Nanobody design against Cas2 from Armatimonas sp.

A binder at this site on the CRISPR-associated endonuclease Cas2 faced a mixed surface: a helix bearing the hydrophobic Ile48, Leu51 and Trp52, a loop rich in acids at Glu58, Glu59 and Asp60, and a strand running from Thr61 through the positively charged Arg63 to Ile64. The problem was to cover nonpolar groups without leaving polar ones short of partners. All structures and outcomes described here were computed, and none rests on a binding measurement.

Target sequence: MLYVLTYDIPSNRRRLKAANVILDYGGRYQKSSFECDLSTDRRYRELIGRLWDVLNPEEDTIRIYRVCGECRPFAKTLGIDTVPEPLQKVLIL

Starting nanobody: QVQLQESGGGLVQAGGSLRLSCAASGRTGGLKNEGWFRQAPGKEREFVAAVFGFAGSTYYADSVKGRFTISRDNAKNTVFLQMNSLKPEDTAVYYCAGTTDVTLSVKKGAFDYWGKGTQVTVSS

Backbone model:
């Protein structure tokens, strides 16, 4: 299953830690946006737990959206696509 | 969409206990996070407690840790806030809040659905 993850984390230190955690599960799409392959419930729960350990919920926001398989073909990119490998295109809900 | 209804507020003496309930109705199968906020007169609405998503993780404001417990009854679509060792500074209108997004945040902007509130008054 494919997920899109975005965050708003004011602290540089927490933001770097959160990004490093997320990159174990996927690739960066935008400065604050990632695509993650969370094909198992274990991977999903593991990511959430690790993010919970590094964020401050009173200052930070992390949003996670599931992308249905039928929705992926309709995703579009505007502007220059600069998402690093392995993700050449980004699916947005 | 989702409607939230609080109950269980009232007047209680300092040191006492109350249990708030938040019943959810409507399209409740999509609720991911639920929580409680409170607002004292002249102050901004502040976070109290929340329960998150599938994992059931909980988070509490420092001011209520050890005294308040949030829990969820999935069969009844109801979230509870057990408030023990109440203090006069806990006096406020308590609001139930919810969202259908998978969100790791306790900021009020992370919640889309809100109840009307229930008054809790703690006398000295």
């Amino acid at each position: 299953m494919l997920y899109v993850l975005t965050y708003d984390i004011p602290s540089n230190r927490r933001r770097l830690k959160a990004a490093n955690v997320i990159l174990d599960y996927g690739g960066r799409y935008q400065k604050s946006s990632f695509e993650c392959d969370l094909s198992t419930d274990r991977r999903y729960r593991e990511l959430i737990g690790r993010l919970w350990d590094v964020l401050n919920p009173e200052e930070d926001t992390i949003r996670i959206y599931r992308v249905c398989g039928e929705c992926r073909p309709f995703a579009k990119t505007l502007g220059i696509d600069t998402v690093p490998e392995p993700l050449q295109k980004v699916l947005i809900l | 969409q989702v409607q939230l209804q609080e109950s269980g507020g009232g007047l209680v003496q300092a040191g006492g206990s109350l249990r708030l309930s938040c019943a959810a109705s409507g399209r409740t199968g999509g609720l991911k996070n639920e929580g409680w906020f409170r607002q004292a007169p002249g102050k901004e609405r502040e976070f109290v407690a929340a329960v998150f998503g599938f994992a059931g993780s909980t988070y509490y404001a420092d001011s209520v840790k050890g005294r308040f417990t949030i829990s969820r009854d999935n069969a009844k679509n109801t979230v509870f806030l057990q408030m023990n060792s109440l203090k006069p500074e806990d006096t406020a209108v308590y609001y139930c809040a919810g969202t259908t997004d998978v969100t790791l945040s306790v900021k009020k902007g992370a919640f889309d659905y809100w109840g009307k509130g229930t008054q809790v008054t703690v006398s000295s």

Numbering runs sequentially along each chain and follows no antibody scheme. The nanobody's CDR3 lay along the target's strand and loop, while its CDR2 faced the helix and loop. Every edit was to the binder, and each mutant was built from and compared with the best design so far, called the incumbent.

The first mutant changed phenylalanine 52 to leucine, valine 102 to alanine and threonine 103 to histidine. Phe52 had rested on the target's Trp52, Val102 had met its Ile64 through both backbone and side chain, and Thr103 had hydrogen-bonded to its Arg63. Introduced into the incumbent, these edits produced a large predicted loss in binding. No reliable pose emerged, and the loss could not be assigned to any one edit.

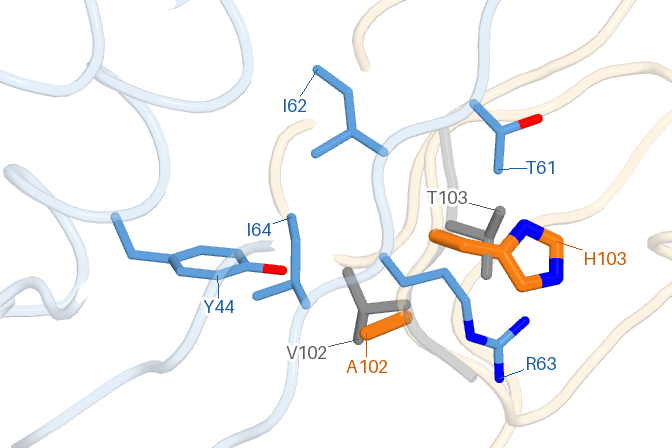
Valine 102 to alanine and threonine 103 to histidine near the target's Arg63 and Ile64, with old side chains gray, new ones orange and target residues blue. The close-ups each come from a single predicted structure, whose polar contacts are dashed; the text goes by what most predictions agree on, which may be fewer bonds.

Valine 106 to alanine shortened a side chain that lay against the target's Pro57 and Glu58, beside a backbone hydrogen bond to Pro57. This mutant's predicted affinity was far lower than the incumbent's. Its position on the target was uncertain. Alanine can make the same backbone bond, so the missing methyl groups probably mattered for packing or for holding the binder's loop in shape.

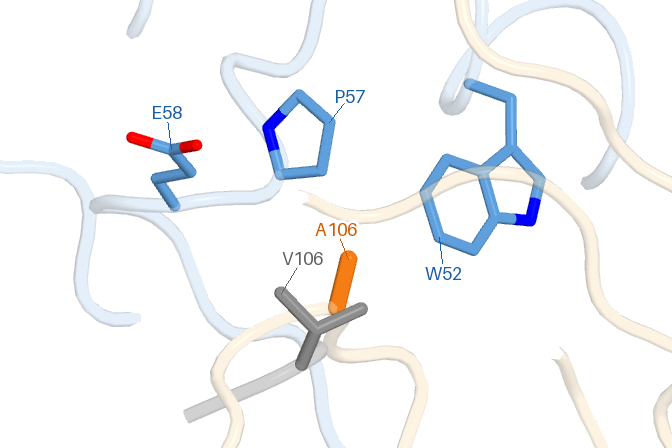
Valine 106 to alanine, with the target's Trp52, Pro57 and Glu58.

Leucine 104 to serine replaced a side chain nestled among the target's Ile48, Leu51, Trp52, Leu55 and Ile62, on a residue whose backbone also paired with Ile62. When the edit was modeled, the complex was strongly destabilized. No dependable pose was found. A small hydroxyl side chain would be expected to leave this hydrophobic pocket largely empty and find few polar partners there.

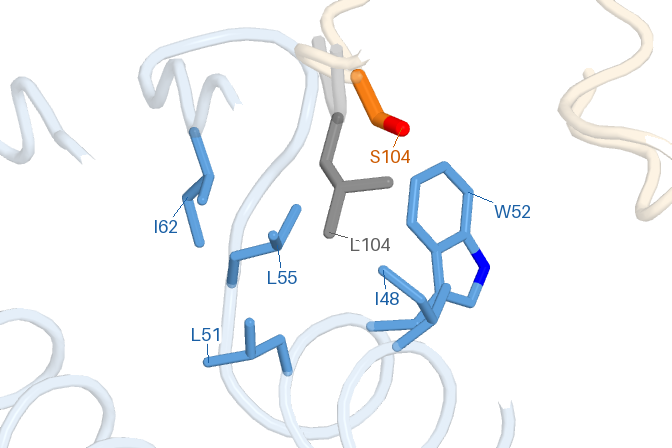
Leucine 104 to serine, laid onto the earlier design's pose, with the target's Ile48, Leu51, Trp52, Leu55 and Ile62.

Phenylalanine 54 to tyrosine, valine 102 to leucine and serine 105 to threonine came together. On the target, Phe54 had touched Arg45, Val102 had paired with Ile64, and Ser105 had hydrogen-bonded to Thr61 and the backbone of Asp60. For this binder, the combination was predicted to hinder binding severely. The mutant could not be placed with confidence. Each edit added bulk, so crowding was plausible, though where it arose was unknown.

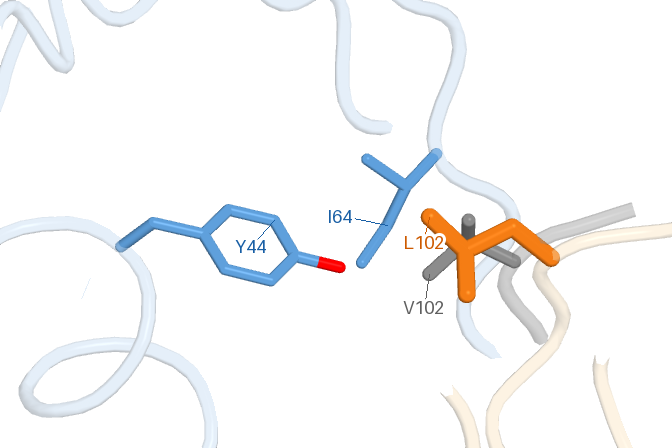
Valine 102 to leucine, with the target's Tyr44 and Ile64.

Serine 105 to alanine removed the hydroxyl from a residue that sat against the target's Thr61 and hydrogen-bonded to it and to the Asp60 backbone. In comparison to the incumbent, the mutant showed a large loss of predicted affinity. It had no trustworthy pose. Since only an oxygen was removed, the hydroxyl's bonds probably helped fix CDR3 where the target's loop joins its strand.

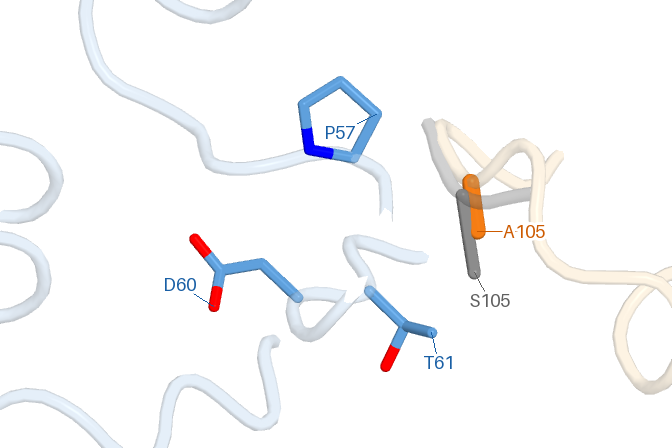
Serine 105 to alanine, with the target's Pro57, Asp60 and Thr61.

Threonine 103 to valine exchanged a hydroxyl for a methyl on a residue that had hydrogen-bonded to the target's Arg63. Introduced into the incumbent, it produced a large predicted gain in binding, and this mutant became the incumbent. Val103 packed against Arg63 instead. Arginine has a hydrocarbon stem beneath its charged tip, and valine may have covered it well while keeping the branched shape that favors a strand. In this complex the binder's Phe54 lay on the target's Ile48 and Trp52, and the backbone of its Gly109 hydrogen-bonded to Arg63.

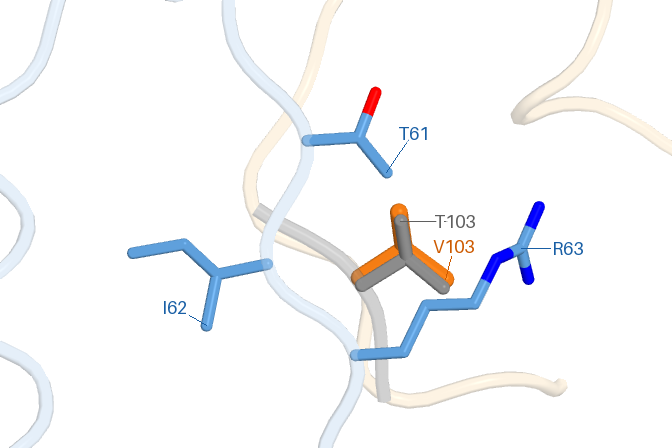
Threonine 103 to valine, with the target's Thr61, Ile62 and Arg63.

Leucine 104 to valine shortened the side chain that filled the target's pocket between the helix and Ile62. The mutant's computed affinity was far lower than the incumbent's. Val104 kept the backbone bond to Ile62 and still touched Trp52 and Leu55, but no longer packed against Ile48, Leu51 or Ile62. The binder's Lys107 gained a hydrogen bond to the backbone of the target's Glu59, to little apparent benefit. The pocket seemed to need leucine's reach as well as its hydrophobicity.

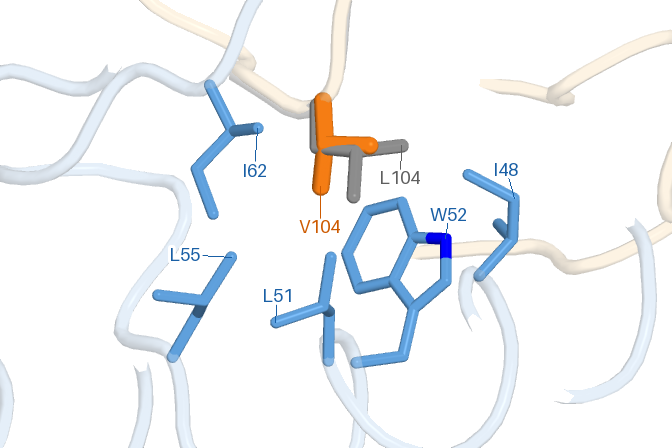
Leucine 104 to valine, with the target's Ile48, Leu51, Trp52, Leu55 and Ile62.

Another mutant combined phenylalanine 52 to tryptophan, phenylalanine 54 to valine and valine 102 to glutamate. Both phenylalanines had touched the target's Trp52, Phe54 had also touched Ile48, and Val102 had paired with Ile64. When these edits were modeled, the complex was greatly destabilized. The new tryptophan still met the target's Trp52, Val54 moved to Tyr44, and Glu102 hydrogen-bonded to Tyr44 while staying paired with Ile64. The binder's Gly109 lost its bond to Arg63. Placing a charge beside Ile64 may have been costly, but no edit was isolated.

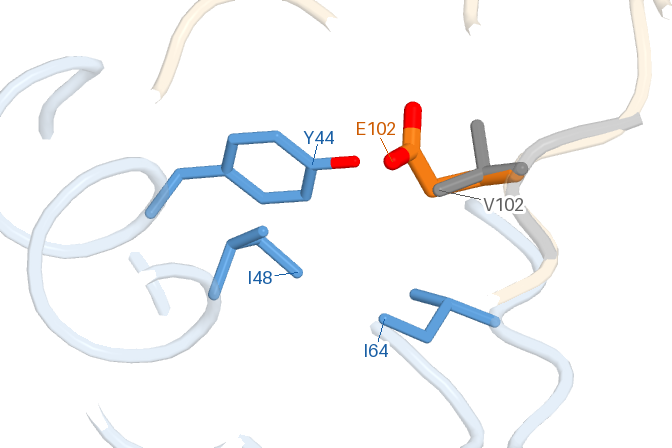
Valine 102 to glutamate, with the target's Tyr44, Ile48 and Ile64.

Tyrosine 59 to lysine, leucine 104 to alanine and serine 105 to glutamate were made together. Tyr59 had lain against the target's Trp52, Pro57 and Glu58 and hydrogen-bonded to Glu58, Leu104 had filled the pocket, and Ser105 had bonded to Asp60 and Thr61. For this binder, the set was predicted to hinder binding badly. No credible pose resulted. Earlier single edits suggested that losing either the leucine or the serine could suffice, and Glu105 would also bring an acid toward an acidic loop.

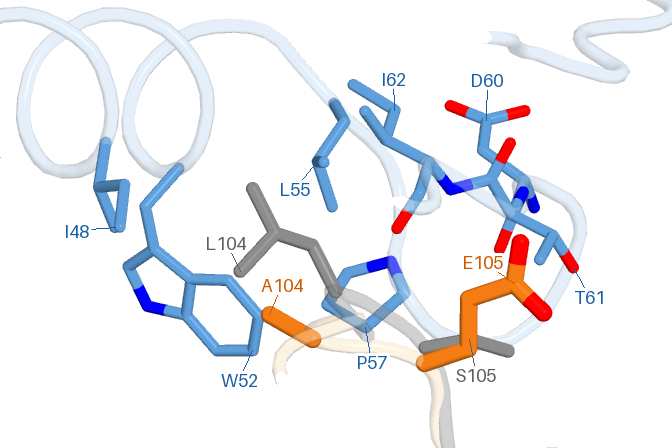
Leucine 104 to alanine and serine 105 to glutamate, laid onto the earlier design's pose, with target residues including Trp52, Asp60, Thr61 and Ile62.

Valine 106 to methionine lengthened the side chain resting on the target's Pro57 and Glu58. In comparison to the incumbent, the mutant showed a steep loss of predicted affinity. Met106 kept valine's contacts, but the binder's Tyr59 lost hold of Glu58 and its Leu104 drew away from Ile48. The longer chain may have displaced its neighbors. With alanine also faring poorly, this position appeared to suit valine's compact, branched shape.

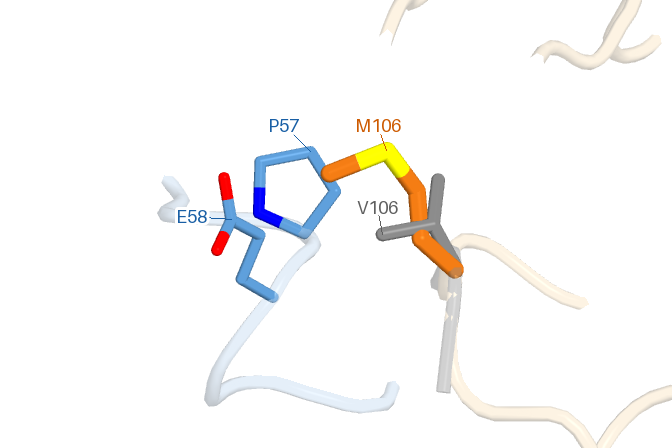
Valine 106 to methionine, with the target's Pro57 and Glu58.

Glycine 109 to arginine added a long, charged side chain to a residue whose backbone hydrogen-bonded to the target's Arg63. Introduced into the incumbent, it produced essentially no net change in predicted binding and was not kept. The backbone bond survived, although Leu104 lost touch with the target's Ile48. The new side chain found no partner on the target, which probably explained its small effect.

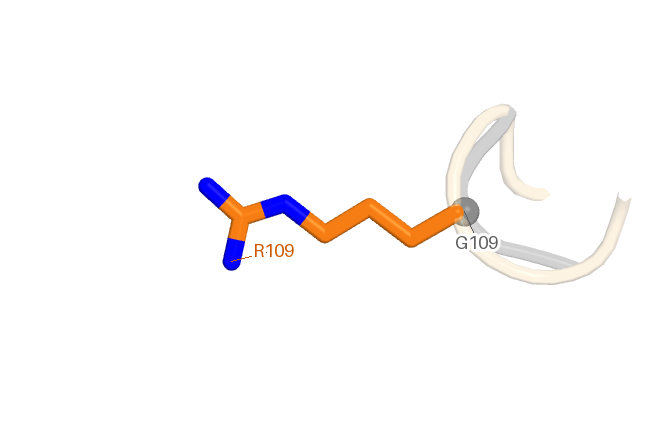
Glycine 109 to arginine, with no target residue near enough to be drawn.

Phenylalanine 52 to isoleucine removed an aromatic ring that had lain against the target's Trp52. This mutant's predicted affinity was similar to the incumbent's, and the phenylalanine stayed. Ile52 covered the same tryptophan, and the binder's Ser105 gained a hydrogen bond to the backbone of the target's Pro57. Hydrophobic contact seemed sufficient here, even without a ring.

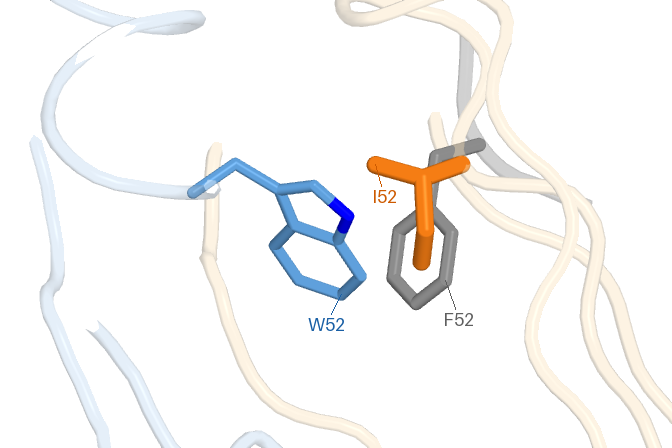
Phenylalanine 52 to isoleucine, with the target's Trp52.

Phenylalanine 54 to isoleucine and alanine 55 to isoleucine came with valine 103 to threonine. Phe54 had covered the target's Ile48 and Trp52, Ala55 had made no lasting contact, and Val103 had lain on Arg63. When the set was modeled, the complex's stability was about the same, and the incumbent remained. Ile54 packed against Tyr44 and Ile48 and made a backbone hydrogen bond to Arg45, while Ile55 reached Ile48 and Trp52. Thr103 still touched Arg63, but Gly109 lost its bond there. Better coverage of the helix may have offset the return to threonine.

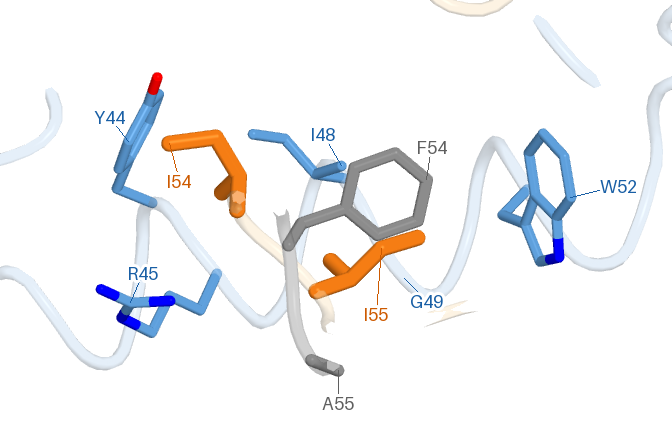
Phenylalanine 54 and alanine 55 each to isoleucine, with the target's Tyr44, Arg45, Ile48 and Trp52.

Phenylalanine 52 to tyrosine, leucine 104 to valine and valine 106 to leucine altered the residues that met the target's Trp52, its pocket and its Pro57, respectively. For this binder, the edits were predicted to hinder binding heavily. The pose was too uncertain to interpret. Valine at 104 had already been costly alone, and leucine at 106 may have crowded its neighbors as methionine seemed to.

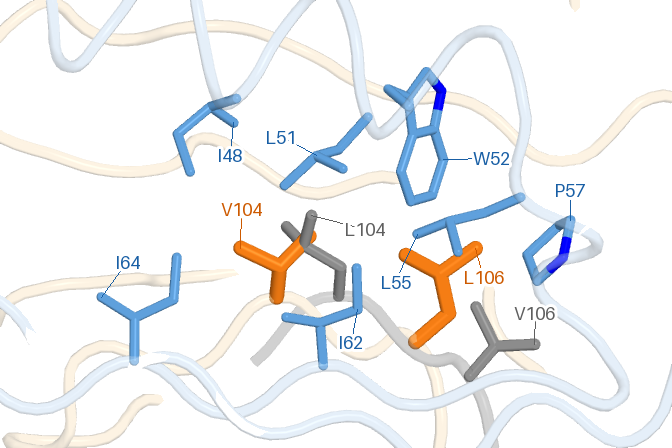
Leucine 104 to valine and valine 106 to leucine, with target residues including Trp52, Leu55, Pro57 and Ile62.

Phenylalanine 54 to valine, alanine 55 to isoleucine and threonine 58 to leucine all fell in CDR2. Only Phe54 had made steady contact, with the target's Ile48 and Trp52. In comparison to the incumbent, the mutant showed a gain in predicted affinity, and it took over with all its edits. Val54 packed against Tyr44 and Ile48, and its backbone hydrogen-bonded to Arg45. Ile55 covered Ile48 and Trp52, while Leu58 stayed clear of the target. The binder's Ser57 also reached Trp52, and Lys107 bonded to the Glu59 backbone, though both contacts had appeared in a much poorer mutant too. Branched side chains at 54 and 55 probably covered the helix better together, but individual credit could not be given.

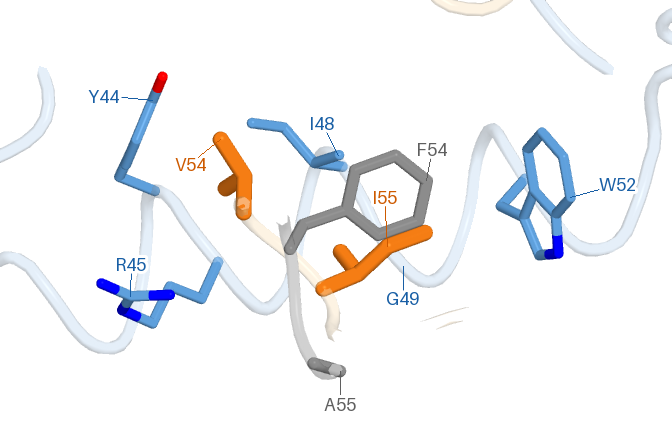
Phenylalanine 54 to valine and alanine 55 to isoleucine, with the target's Tyr44, Arg45, Ile48 and Trp52.

Aspartate 101 to isoleucine replaced the acid that formed a salt bridge with the target's Arg63. Introduced into the incumbent, it produced no appreciable change in predicted binding and was not carried forward. Ile101 packed against the target's Tyr65 instead. Either this contact compensated, or the salt bridge had been worth little, as is common for ion pairs exposed to water.

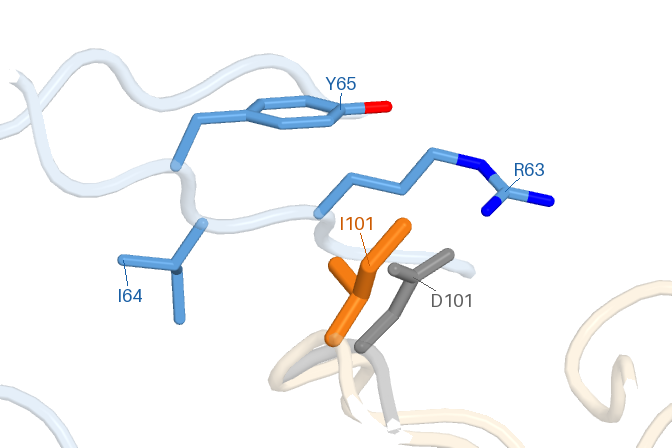
Aspartate 101 to isoleucine, with the target's Arg63, Ile64 and Tyr65.

Alanine 110 to asparagine put an amide on a residue that had only grazed the target's Arg63. The mutant's computed affinity was similar to that of the incumbent, which stayed in place. Asn110 hydrogen-bonded to the target's Thr61 and Arg63, but the binder's Ser105 lost its bonds to Asp60 and Thr61. The new bonds apparently just substituted for the old ones.

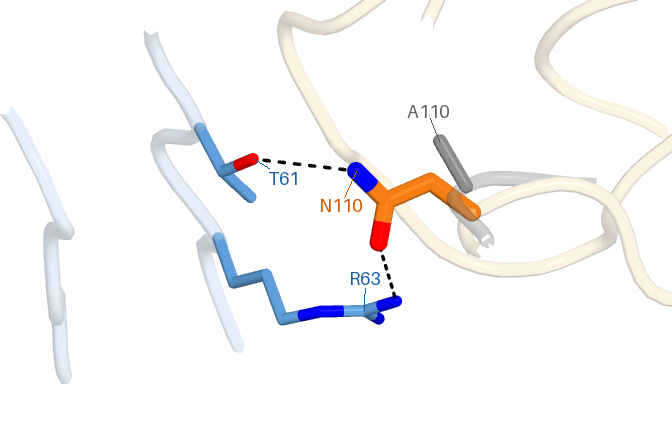
Alanine 110 to asparagine, with the target's Thr61 and Arg63.

The best design overall carried threonine 103 to valine, phenylalanine 54 to valine, alanine 55 to isoleucine and threonine 58 to leucine. It was predicted to bind far better than the starting nanobody, with a confidently modeled interface.

Final nanobody: QVQLQESGGGLVQAGGSLRLSCAASGRTGGLKNEGWFRQAPGKEREFVAAVFGVIGSLYYADSVKGRFTISRDNAKNTVFLQMNSLKPEDTAVYYCAGTTDVVLSVKKGAFDYWGKGTQVTVSS

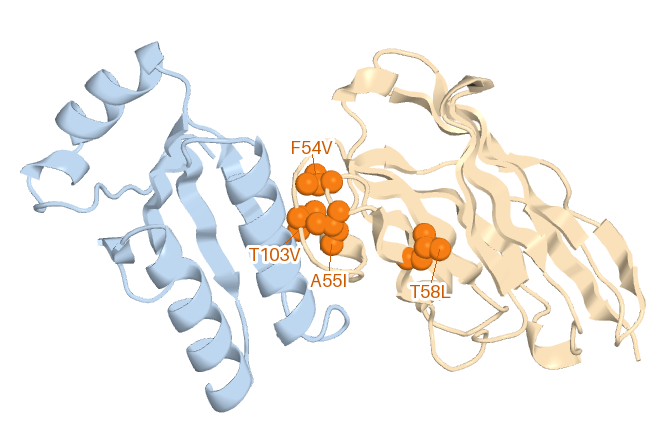
The final complex, with the target pale blue, the binder pale orange and side chains that differ from the start shown as orange spheres.

For this target, the predictions favored a CDR3 whose backbone paired with Ile64, Ile62 and Pro57 through binder positions 102, 104 and 106. They favored leucine at 104 to fill the hydrophobic pocket, serine at 105 to bond with the target's Asp60 and Thr61, valine at 106 against its Pro57, and valine at 103 along its Arg63. In CDR2, they favored branched hydrophobic residues at 54 and 55 over the helix, a preference seen only in combination, and accepted phenylalanine or isoleucine at 52. The binder's Val102 and Tyr59 held their contacts in the best design but were never edited alone. Positions 101, 109 and 110 tolerated the edits tried without gain. The changes to avoid were shortening Leu104, stripping the hydroxyl from Ser105, and shrinking or lengthening Val106. Added hydrogen bonds alone were a poor guide to predicted affinity.